Q: The target is a DUF2158 domain-containing protein from Gammaproteobacteria, with this sequence: MHIESIYIGLPVYHKDSASCMTMTVRQVLPTGHVVCAWIEHDGREIEKAFWPNELEPGALKFGGSIIG

The starting binder is an antibody Fv, numbered sequentially along each chain: VH: QVQLVESGGGVVRPGRSLRLSCAASGFIDSGNWMNWVRQAPGKGLEWVAYIYLLGNLEYYRDSVKGRFTISRDDSKNTLYLQMNSLRTEDTAVYYCARNENIEDDDDDPIYAMDVWGLGTTVTVSS VL: DIVMTQSPLSLSVTPGEPASISCRSSQSLLLSDGDNLLDWYLQKPGHSPQLLIYLASNRLSGVPDRFSGSGSGTEYTLKISRVEAEDVGVYYCMQSLSMPYTFGQGTKLEIK

Here is the predicted structure of the unmutated complex.
């Protein structure tokens, strides 16, 4: 994604993820890193940083756009 | 090429207010960070605040939170720092600085504080 | 707050000799993607700060290759292989991992 399209609360997924697990943008760092968070099966919240070009926009269901 | 020019510094007594301006001469993009960094006389650099222009998300160091406010006027391509309830420890040169994409590839941008203004001096004294 | 500690605070170097400046952080600056969120700045006398090194080891375009950055986690080093007169000023490290963003105290580089 372009960084101009990324804001706190945006649902995203990692473009190389087979599951397209939806993450939520928590922070955009002044370096351009995007801190994303998700909930694991066991209820733990996990955070990881990504570059914008590793991310795709998701929807609130299953981490993708509904447009198909 | 972006250039930044600060203004609005001066000499004031404690408890007074000042508004600093940071005028940009180039394109300002909503995906950028604008910072205020200060330097007390004979001291090192101290980050004060930044704004992430997408969504106007503001962050302040604790010592200025509630007293300082960042705002912008897009029609004038200008960032402001409203400084209220000034204290002697706020005495410093105030720099405006912008995080720029420092890579040649817009697909893989990396941002860093590459563009700095010349600074404007604020003196708070009795 | 992450405390950034520089060493030495002052350095006097003969032209053409190497210089080395250390920066230590009170917490790891290693981001979960493997990047170290530490930058190096030079403030020449009477000037605004200028960026030299970003993400610990990357030289900004236009910065001479005699400058190099290294380190990871809590310890970082800026090296100048052959100091020149134009290198005079105060060097700062800065972390951008956690708010408030913080600078080291500065290292003043002078020519003997």
């Amino acid at each position: 994604m372009h960084i101009e399209s990324i804001y706190i609360g945006l649902p995203v997924y990692h473009k190389d993820s087979a599951s397209c697990m939806t993450m939520t943008v928590r922070q955009v760092l002044p370096t351009g890193h995007v801190v994303c968070a998700w909930i694991e099966h066991d209820g733990r919240e996990i955070e990881k940083a990504f570059w914008p070009n590793e991310l795709e926009p998701g929807a609130l269901k299953f981490g993708g756009s509904i447009i198909g | 090429q972006v250039q930044l020019v600060e203004s609005g510094g001066g000499v004031v007594r404690p408890g007074r207010s000042l508004r600093l301006s940071c005028a940009a001469s180039g394109f300002i993009d909503s995906g950028n960070w604008m910072n205020w960094v200060r330097q007390a006389p004979g001291k090192g650099l101290e980050w004060v605040a930044y704004i992430y222009l997408l969504g106007n998300l503001e962050y302040y160091r604790d010592s200025v939170k509630g007293r300082f406010t960042i705002s912008r006027d897009d029609s004038k391509n200008t960032l402001y720092l409203q400084m209220n309830s000034l204290r002697t420890e706020d005495t410093a040169v105030y720099y405006c600085a912008r995080n720029e994409n420092i890579e040649d590839d817009d697909d893989d941008p990396i941002y860093a504080m590459d563009v700095w203004g010349l600074g404007t001096t604020v003196t708070v004294s009795s | 707050d992450i405390v950034m500690t520089q060493s030495p605070l002052s350095l006097s170097v003969t032209p053409g000799e190497p210089a080395s400046i250390s920066c230590r952080s009170s917490q790891s600056l290693l981001l979960s993607d493997g990047d170290n969120l530490l930058d190096w700045y030079l403030q020449k006398p009477g000037h605004s700060p200028q960026l030299l090194i970003y993400l610990a080891s990357n030289r900004l375009s236009g910065v001479p290759d005699r400058f190099s950055g290294s380190g990871s986690g809590t310890e970082y080093t800026l090296k100048i292989s052959r100091v020149e007169a134009e290198d005079v000023g105060v060097y700062y490290c800065m972390q951008s991992l956690s708010m408030p963003y913080t600078f080291g105290q500065g290292t003043k580089l002078e020519i003997k």

A: All structures and binding outcomes here are computed predictions, not laboratory measurements.

Q: With H: and L: marking the binder's heavy and light chains, and target residues unprefixed, what does H:Y111→T in CDR-H3 do?

A: It comes out behind the starting design, our baseline, in the prediction. The tyrosine lies against target I3, T31 and G32, and its backbone hydrogen-bonds to that of T31. The threonine variant has no reliable modelled position on the target. Threonine offers the same backbone groups, so the missing ring is the likely problem.

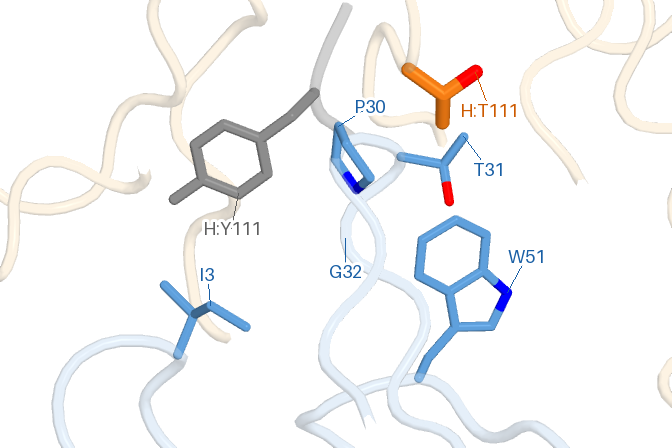
H:Y111→T near target I3, T31 and G32, with the old side chain gray, the new one orange and target residues blue. In every panel, a dashed line is a polar contact in that particular model; the discussion ignores those that don't recur across predictions.

Q: How about H:D108→N in CDR-H3 together with L:L55→W in CDR-L2?

A: The prediction puts this pair behind the baseline. H:D108 hydrogen-bonds to target N53, and L:L55 rests against target W51. After the replacements, the binder's placement is uncertain. Removing a charge or adding a bulky ring could be responsible, but their effects cannot be separated.

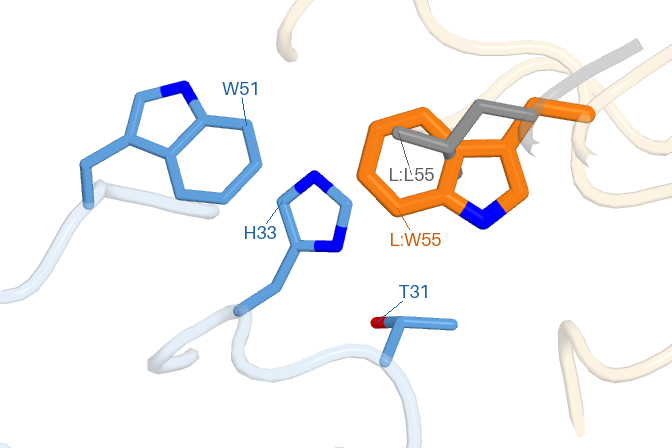
L:L55→W with target T31, H33 and W51.

Q: What happens with H:N99→F in CDR-H3?

A: It comes out about level, so the baseline stays. Asparagine hydrogen-bonds to the backbone of target P30, whereas phenylalanine packs against that proline. Meanwhile H:W33 loses contact with target I3, and H:Y50 with P30. The new packing may roughly offset these losses.

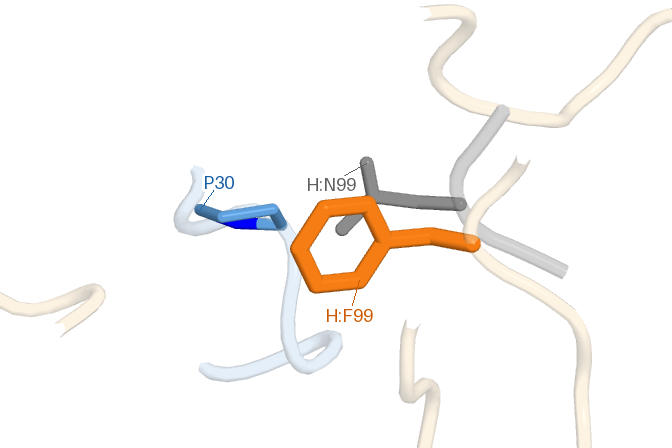
H:N99→F beside target P30.

Q: And H:P109→L, further along that loop?

A: The prediction is essentially unchanged, and proline stays. Either residue only grazes target T31 and W51, so the larger hydrophobic side chain apparently finds nothing more to cover.

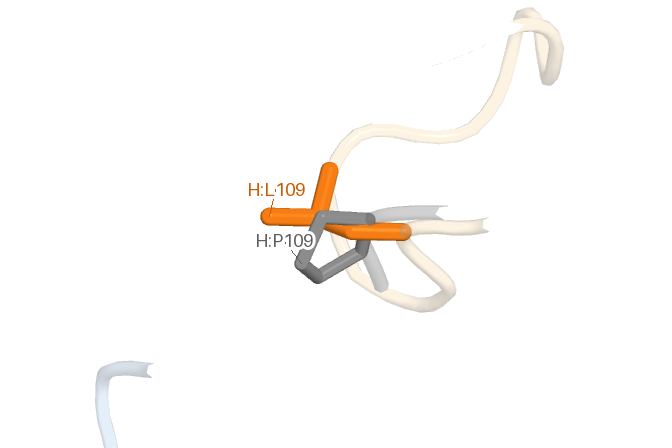
H:P109→L, with no target residue near enough to be drawn.

Q: How does H:Y52→N in CDR-H2 fare?

A: This variant falls behind in the prediction. Tyrosine sits against target V28, and with asparagine no dependable bound arrangement emerges. A short polar amide is probably a poor substitute for a ring beside a nonpolar valine.

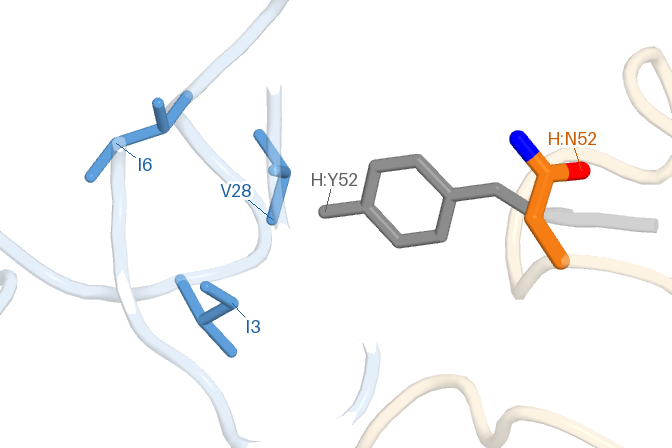
H:Y52→N with target I3, I6 and V28.

Q: What about H:I110→M in CDR-H3?

A: It roughly ties with the baseline and is not kept. Isoleucine and methionine both lean on target W51, which suggests that a flexible hydrophobic chain of similar size can do the branched one's job.

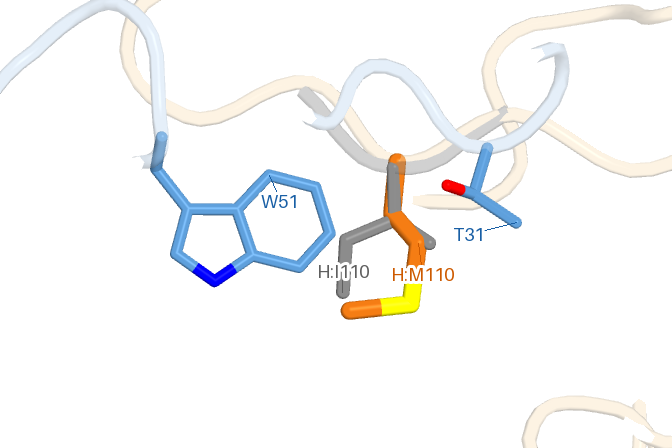
H:I110→M beside target T31 and W51.

Q: What does L:D33→N in CDR-L1 do?

A: It comes out ahead in the prediction and becomes the baseline. Aspartate hydrogen-bonds to target H33 and packs against target A49, while asparagine keeps only the packing. The contacts therefore do not explain the gain. One possibility is that a neutral amide costs less to shield from water than a carboxylate, especially with L:D35 in the same loop.

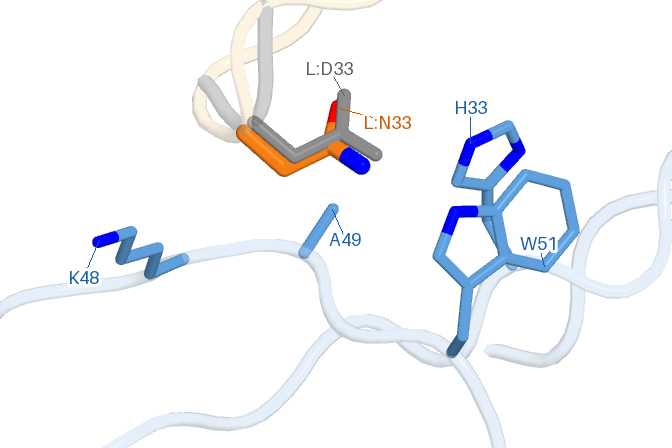
L:D33→N with target H33, K48, A49 and W51.

Q: On that baseline, what is the effect of H:W33→L in CDR-H1?

A: The variant lands far behind in the prediction. Tryptophan spans a nonpolar patch formed by target I3, V28, L29 and P30, and the leucine variant cannot be placed with confidence. Leucine is also hydrophobic, so the breadth of the flat indole ring seems to matter.

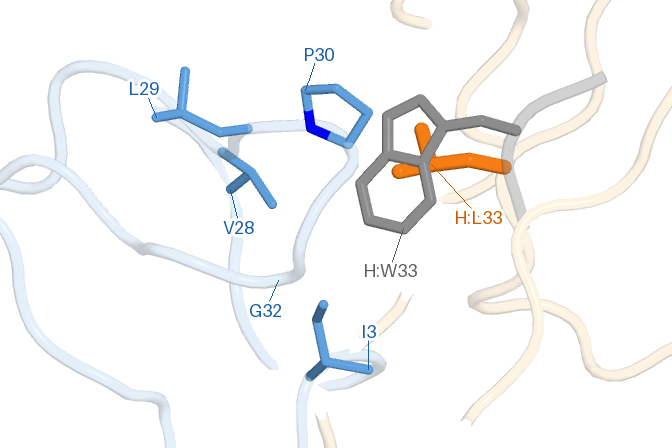
H:W33→L with target I3, V28, L29, P30 and G32.

Q: What if H:N99→Y in CDR-H3 is combined with L:S96→D in CDR-L3?

A: Together they come out ahead in the prediction, and both join the baseline. Tyrosine trades the hydrogen bond to target P30's backbone for packing against that residue, and aromatic rings generally pair well with proline. L:S96 only brushes target T31, and the aspartate brushes P30 and T31. H:W33 loses its packing on target I3 and V28 in this model.

Neither replacement can take the credit alone. Since phenylalanine at H:99 makes little difference, the gain may involve the tyrosine hydroxyl, the aspartate or the combination.

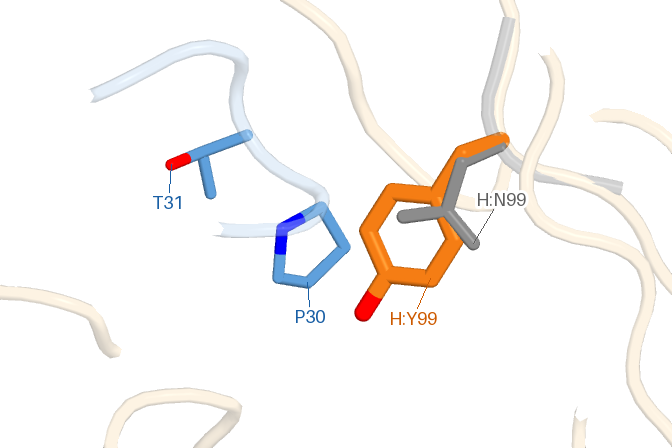
H:N99→Y beside target P30 and T31.

Q: How does H:D29→H in CDR-H1 compare?

A: It is about even in the prediction, so aspartate remains. Neither residue holds a steady contact with the target. The aspartate lies near the similarly charged target E4 in the starting model, but removing that possible repulsion brings no clear benefit.

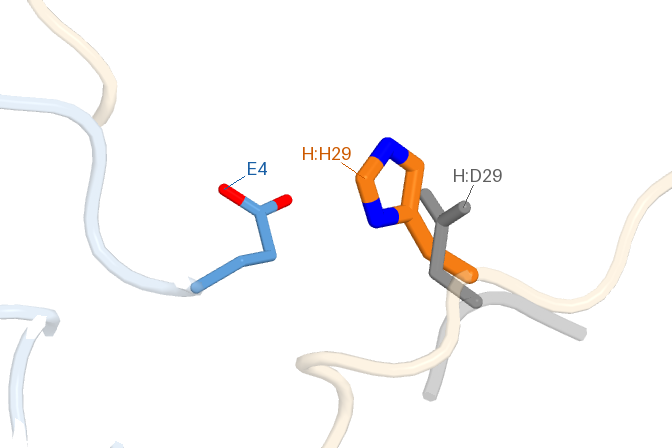
H:D29→H near target E4.

Q: And L:L31→I in CDR-L1 with L:L97→A in CDR-L3?

A: The prediction leaves this pair far behind. L:L31 nestles against target L29, H33 and A49, whereas L:L97 scarcely reaches target L29. The variant has no trustworthy pose. Isoleucine branches nearer the backbone and may fit that site poorly, though the alanine could also remove support between the binder's loops.

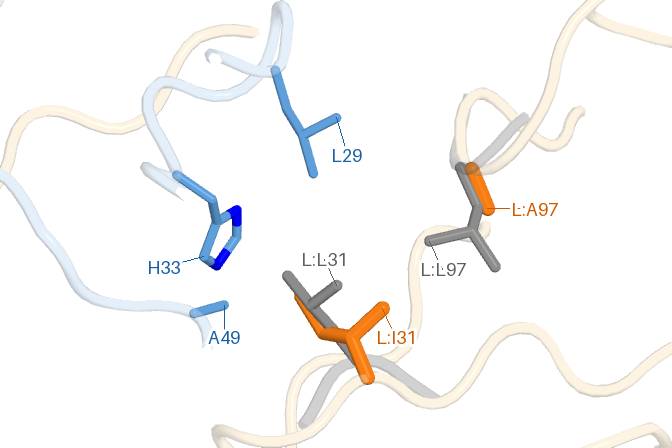
L:L31→I and L:L97→A, laid onto the earlier design's pose, with target L29, H33 and A49.

Q: What comes of H:P109→Q in CDR-H3?

A: Glutamine comes out ahead in the prediction and is carried forward. Where proline merely skims target W51, glutamine packs against target H2 and I3 and hydrogen-bonds to E4 and the backbone of I3. Nearby, H:D107 gains a backbone hydrogen bond to target N53. Leucine brings no gain here on the earlier baseline, so the benefit probably comes from an amide reaching polar partners, beyond simply removing proline.

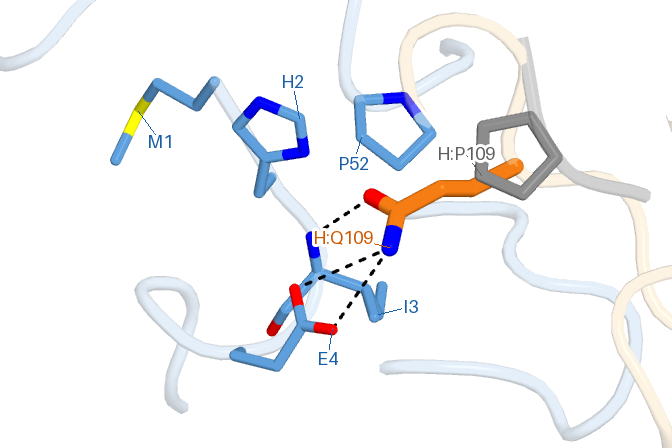
H:P109→Q with target M1, H2, I3, E4 and P52.

Q: What about the reversals H:Q109→P and L:N33→D, made together?

A: They put the design behind in the prediction, so glutamine and asparagine stay. Proline gives up the contacts with target H2, I3 and E4 and hardly meets W51. The H:D107 bond to target N53 and the L:L55 packing on W51 also disappear. Aspartate keeps the contact with target A49 and regains its bond to target H33, and L:D96 now packs against target P30, but these apparently do not compensate. The result agrees with the earlier single replacements without showing each reversal's share.

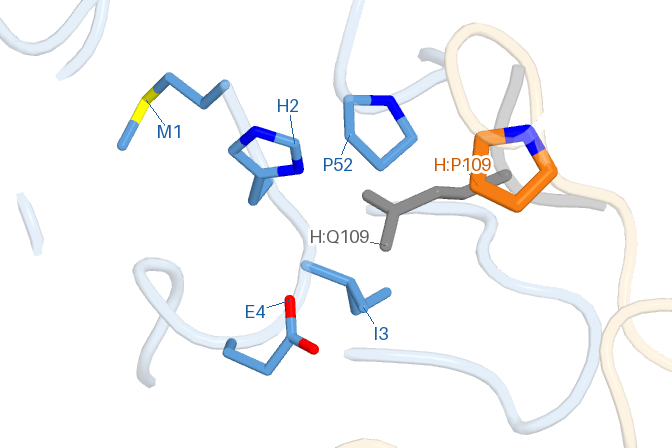
H:Q109→P with target M1, H2, I3, E4 and P52.

Q: How does H:I110→Y in CDR-H3 turn out?

A: It comes out far behind in the prediction. Tyrosine packs against target W51 as isoleucine does, but neighboring H:Q109 loses its packing on target H2 and I3 and its hydrogen bond to E4. Given that methionine is tolerated on the earlier baseline, the bulky, rigid ring may be shifting the loop. A replacement can keep its own contact while spoiling a neighbor's.

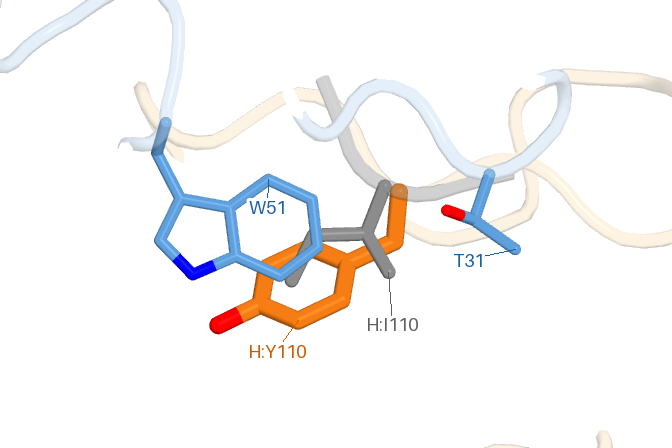
H:I110→Y beside target T31 and W51.

Q: What does L:S32→G in CDR-L1 change?

A: In the prediction it drops behind the baseline. Serine lies against target K48 and hydrogen-bonds to the backbone of A49, while glycine loses that bond and only grazes K48. Removing the side chain and loosening the loop could both contribute.

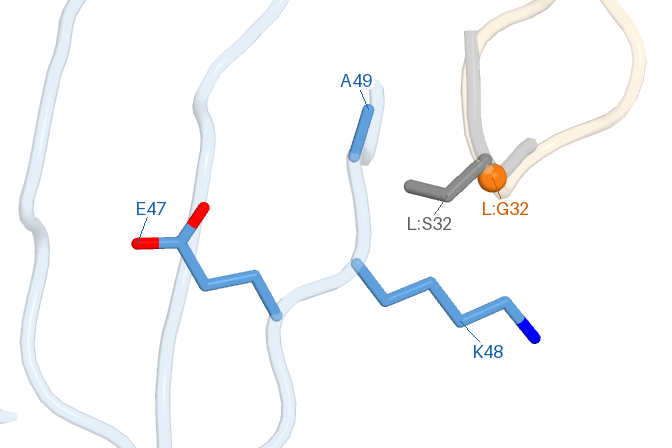
L:S32→G with target E47, K48 and A49.

Q: And H:Q109→W in CDR-H3?

A: Tryptophan comes out behind glutamine in the prediction. It still covers target H2 and I3 and adds P52, but the hydrogen bonds to E4 and the I3 backbone are gone. Well-placed polar groups appear to be worth more here than extra surface.

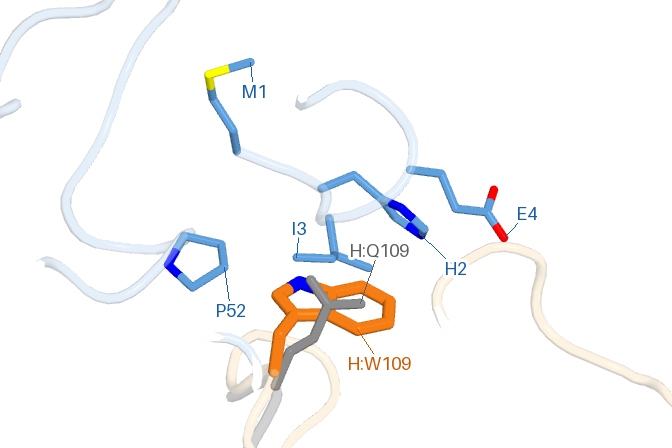
H:Q109→W with target M1, H2, I3, E4 and P52.

Q: How does H:Y111→S in CDR-H3 fare?

A: The prediction places it far behind. In this baseline, tyrosine packs against target I3 and T31 and shares a backbone hydrogen bond with T31. With serine, the bound arrangement is unresolved. As with threonine, a small hydroxyl-bearing side chain seems unable to stand in for the ring.

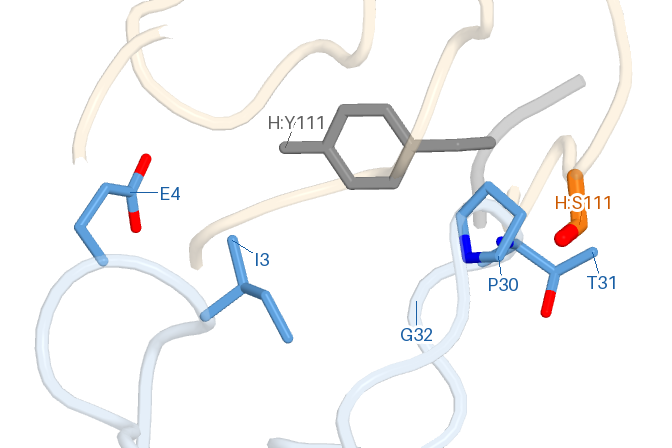
H:Y111→S, laid onto the earlier design's pose, with target I3, E4, P30, T31 and G32.

Q: Which design is best overall?

A: The one carrying H:N99→Y, H:P109→Q, L:D33→N and L:S96→D. It comes out far ahead of the start in the prediction, with moderate confidence in its modelled interface. Its sequence is: VH: QVQLVESGGGVVRPGRSLRLSCAASGFIDSGNWMNWVRQAPGKGLEWVAYIYLLGNLEYYRDSVKGRFTISRDDSKNTLYLQMNSLRTEDTAVYYCARYENIEDDDDDQIYAMDVWGLGTTVTVSS VL: DIVMTQSPLSLSVTPGEPASISCRSSQSLLLSNGDNLLDWYLQKPGHSPQLLIYLASNRLSGVPDRFSGSGSGTEYTLKISRVEAEDVGVYYCMQDLSMPYTFGQGTKLEIK

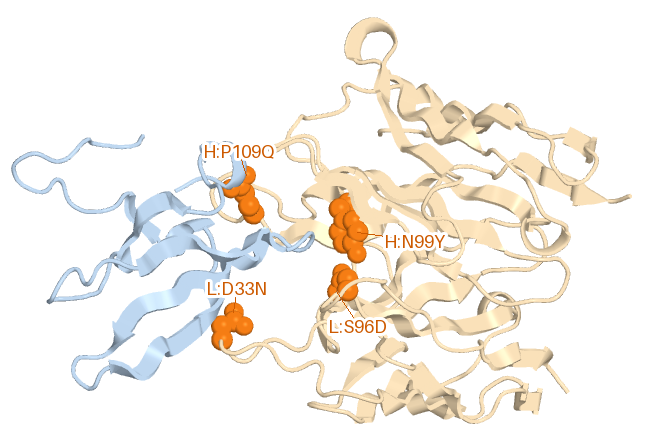
The whole final complex, with the target pale blue, the binder pale orange and side chains that differ from the start as orange spheres.

Q: What does this target want from a binder?

A: The predictions favor aromatic rings over target I3 and the stretch from V28 to T31, particularly H:W33 and H:Y111. Tyrosine is also preferred to asparagine at H:52, although its starting contact is absent from the final model. H:Y99, against target P30, is favored together with L:D96.

Around that core, they favor glutamine at H:109 for hydrogen bonds near the target's N-terminus, and a medium-sized hydrophobic residue at H:110 against target W51. Near target K48 and A49, serine is preferred to glycine at L:32, and neutral asparagine to aspartate at L:33. L:L31, L:L55 and H:D108 look worth keeping, though that evidence comes only from paired replacements.

The predictions argue against shrinking the core aromatics, putting bulky rings at H:109 or H:110, and stripping the side chain from L:32.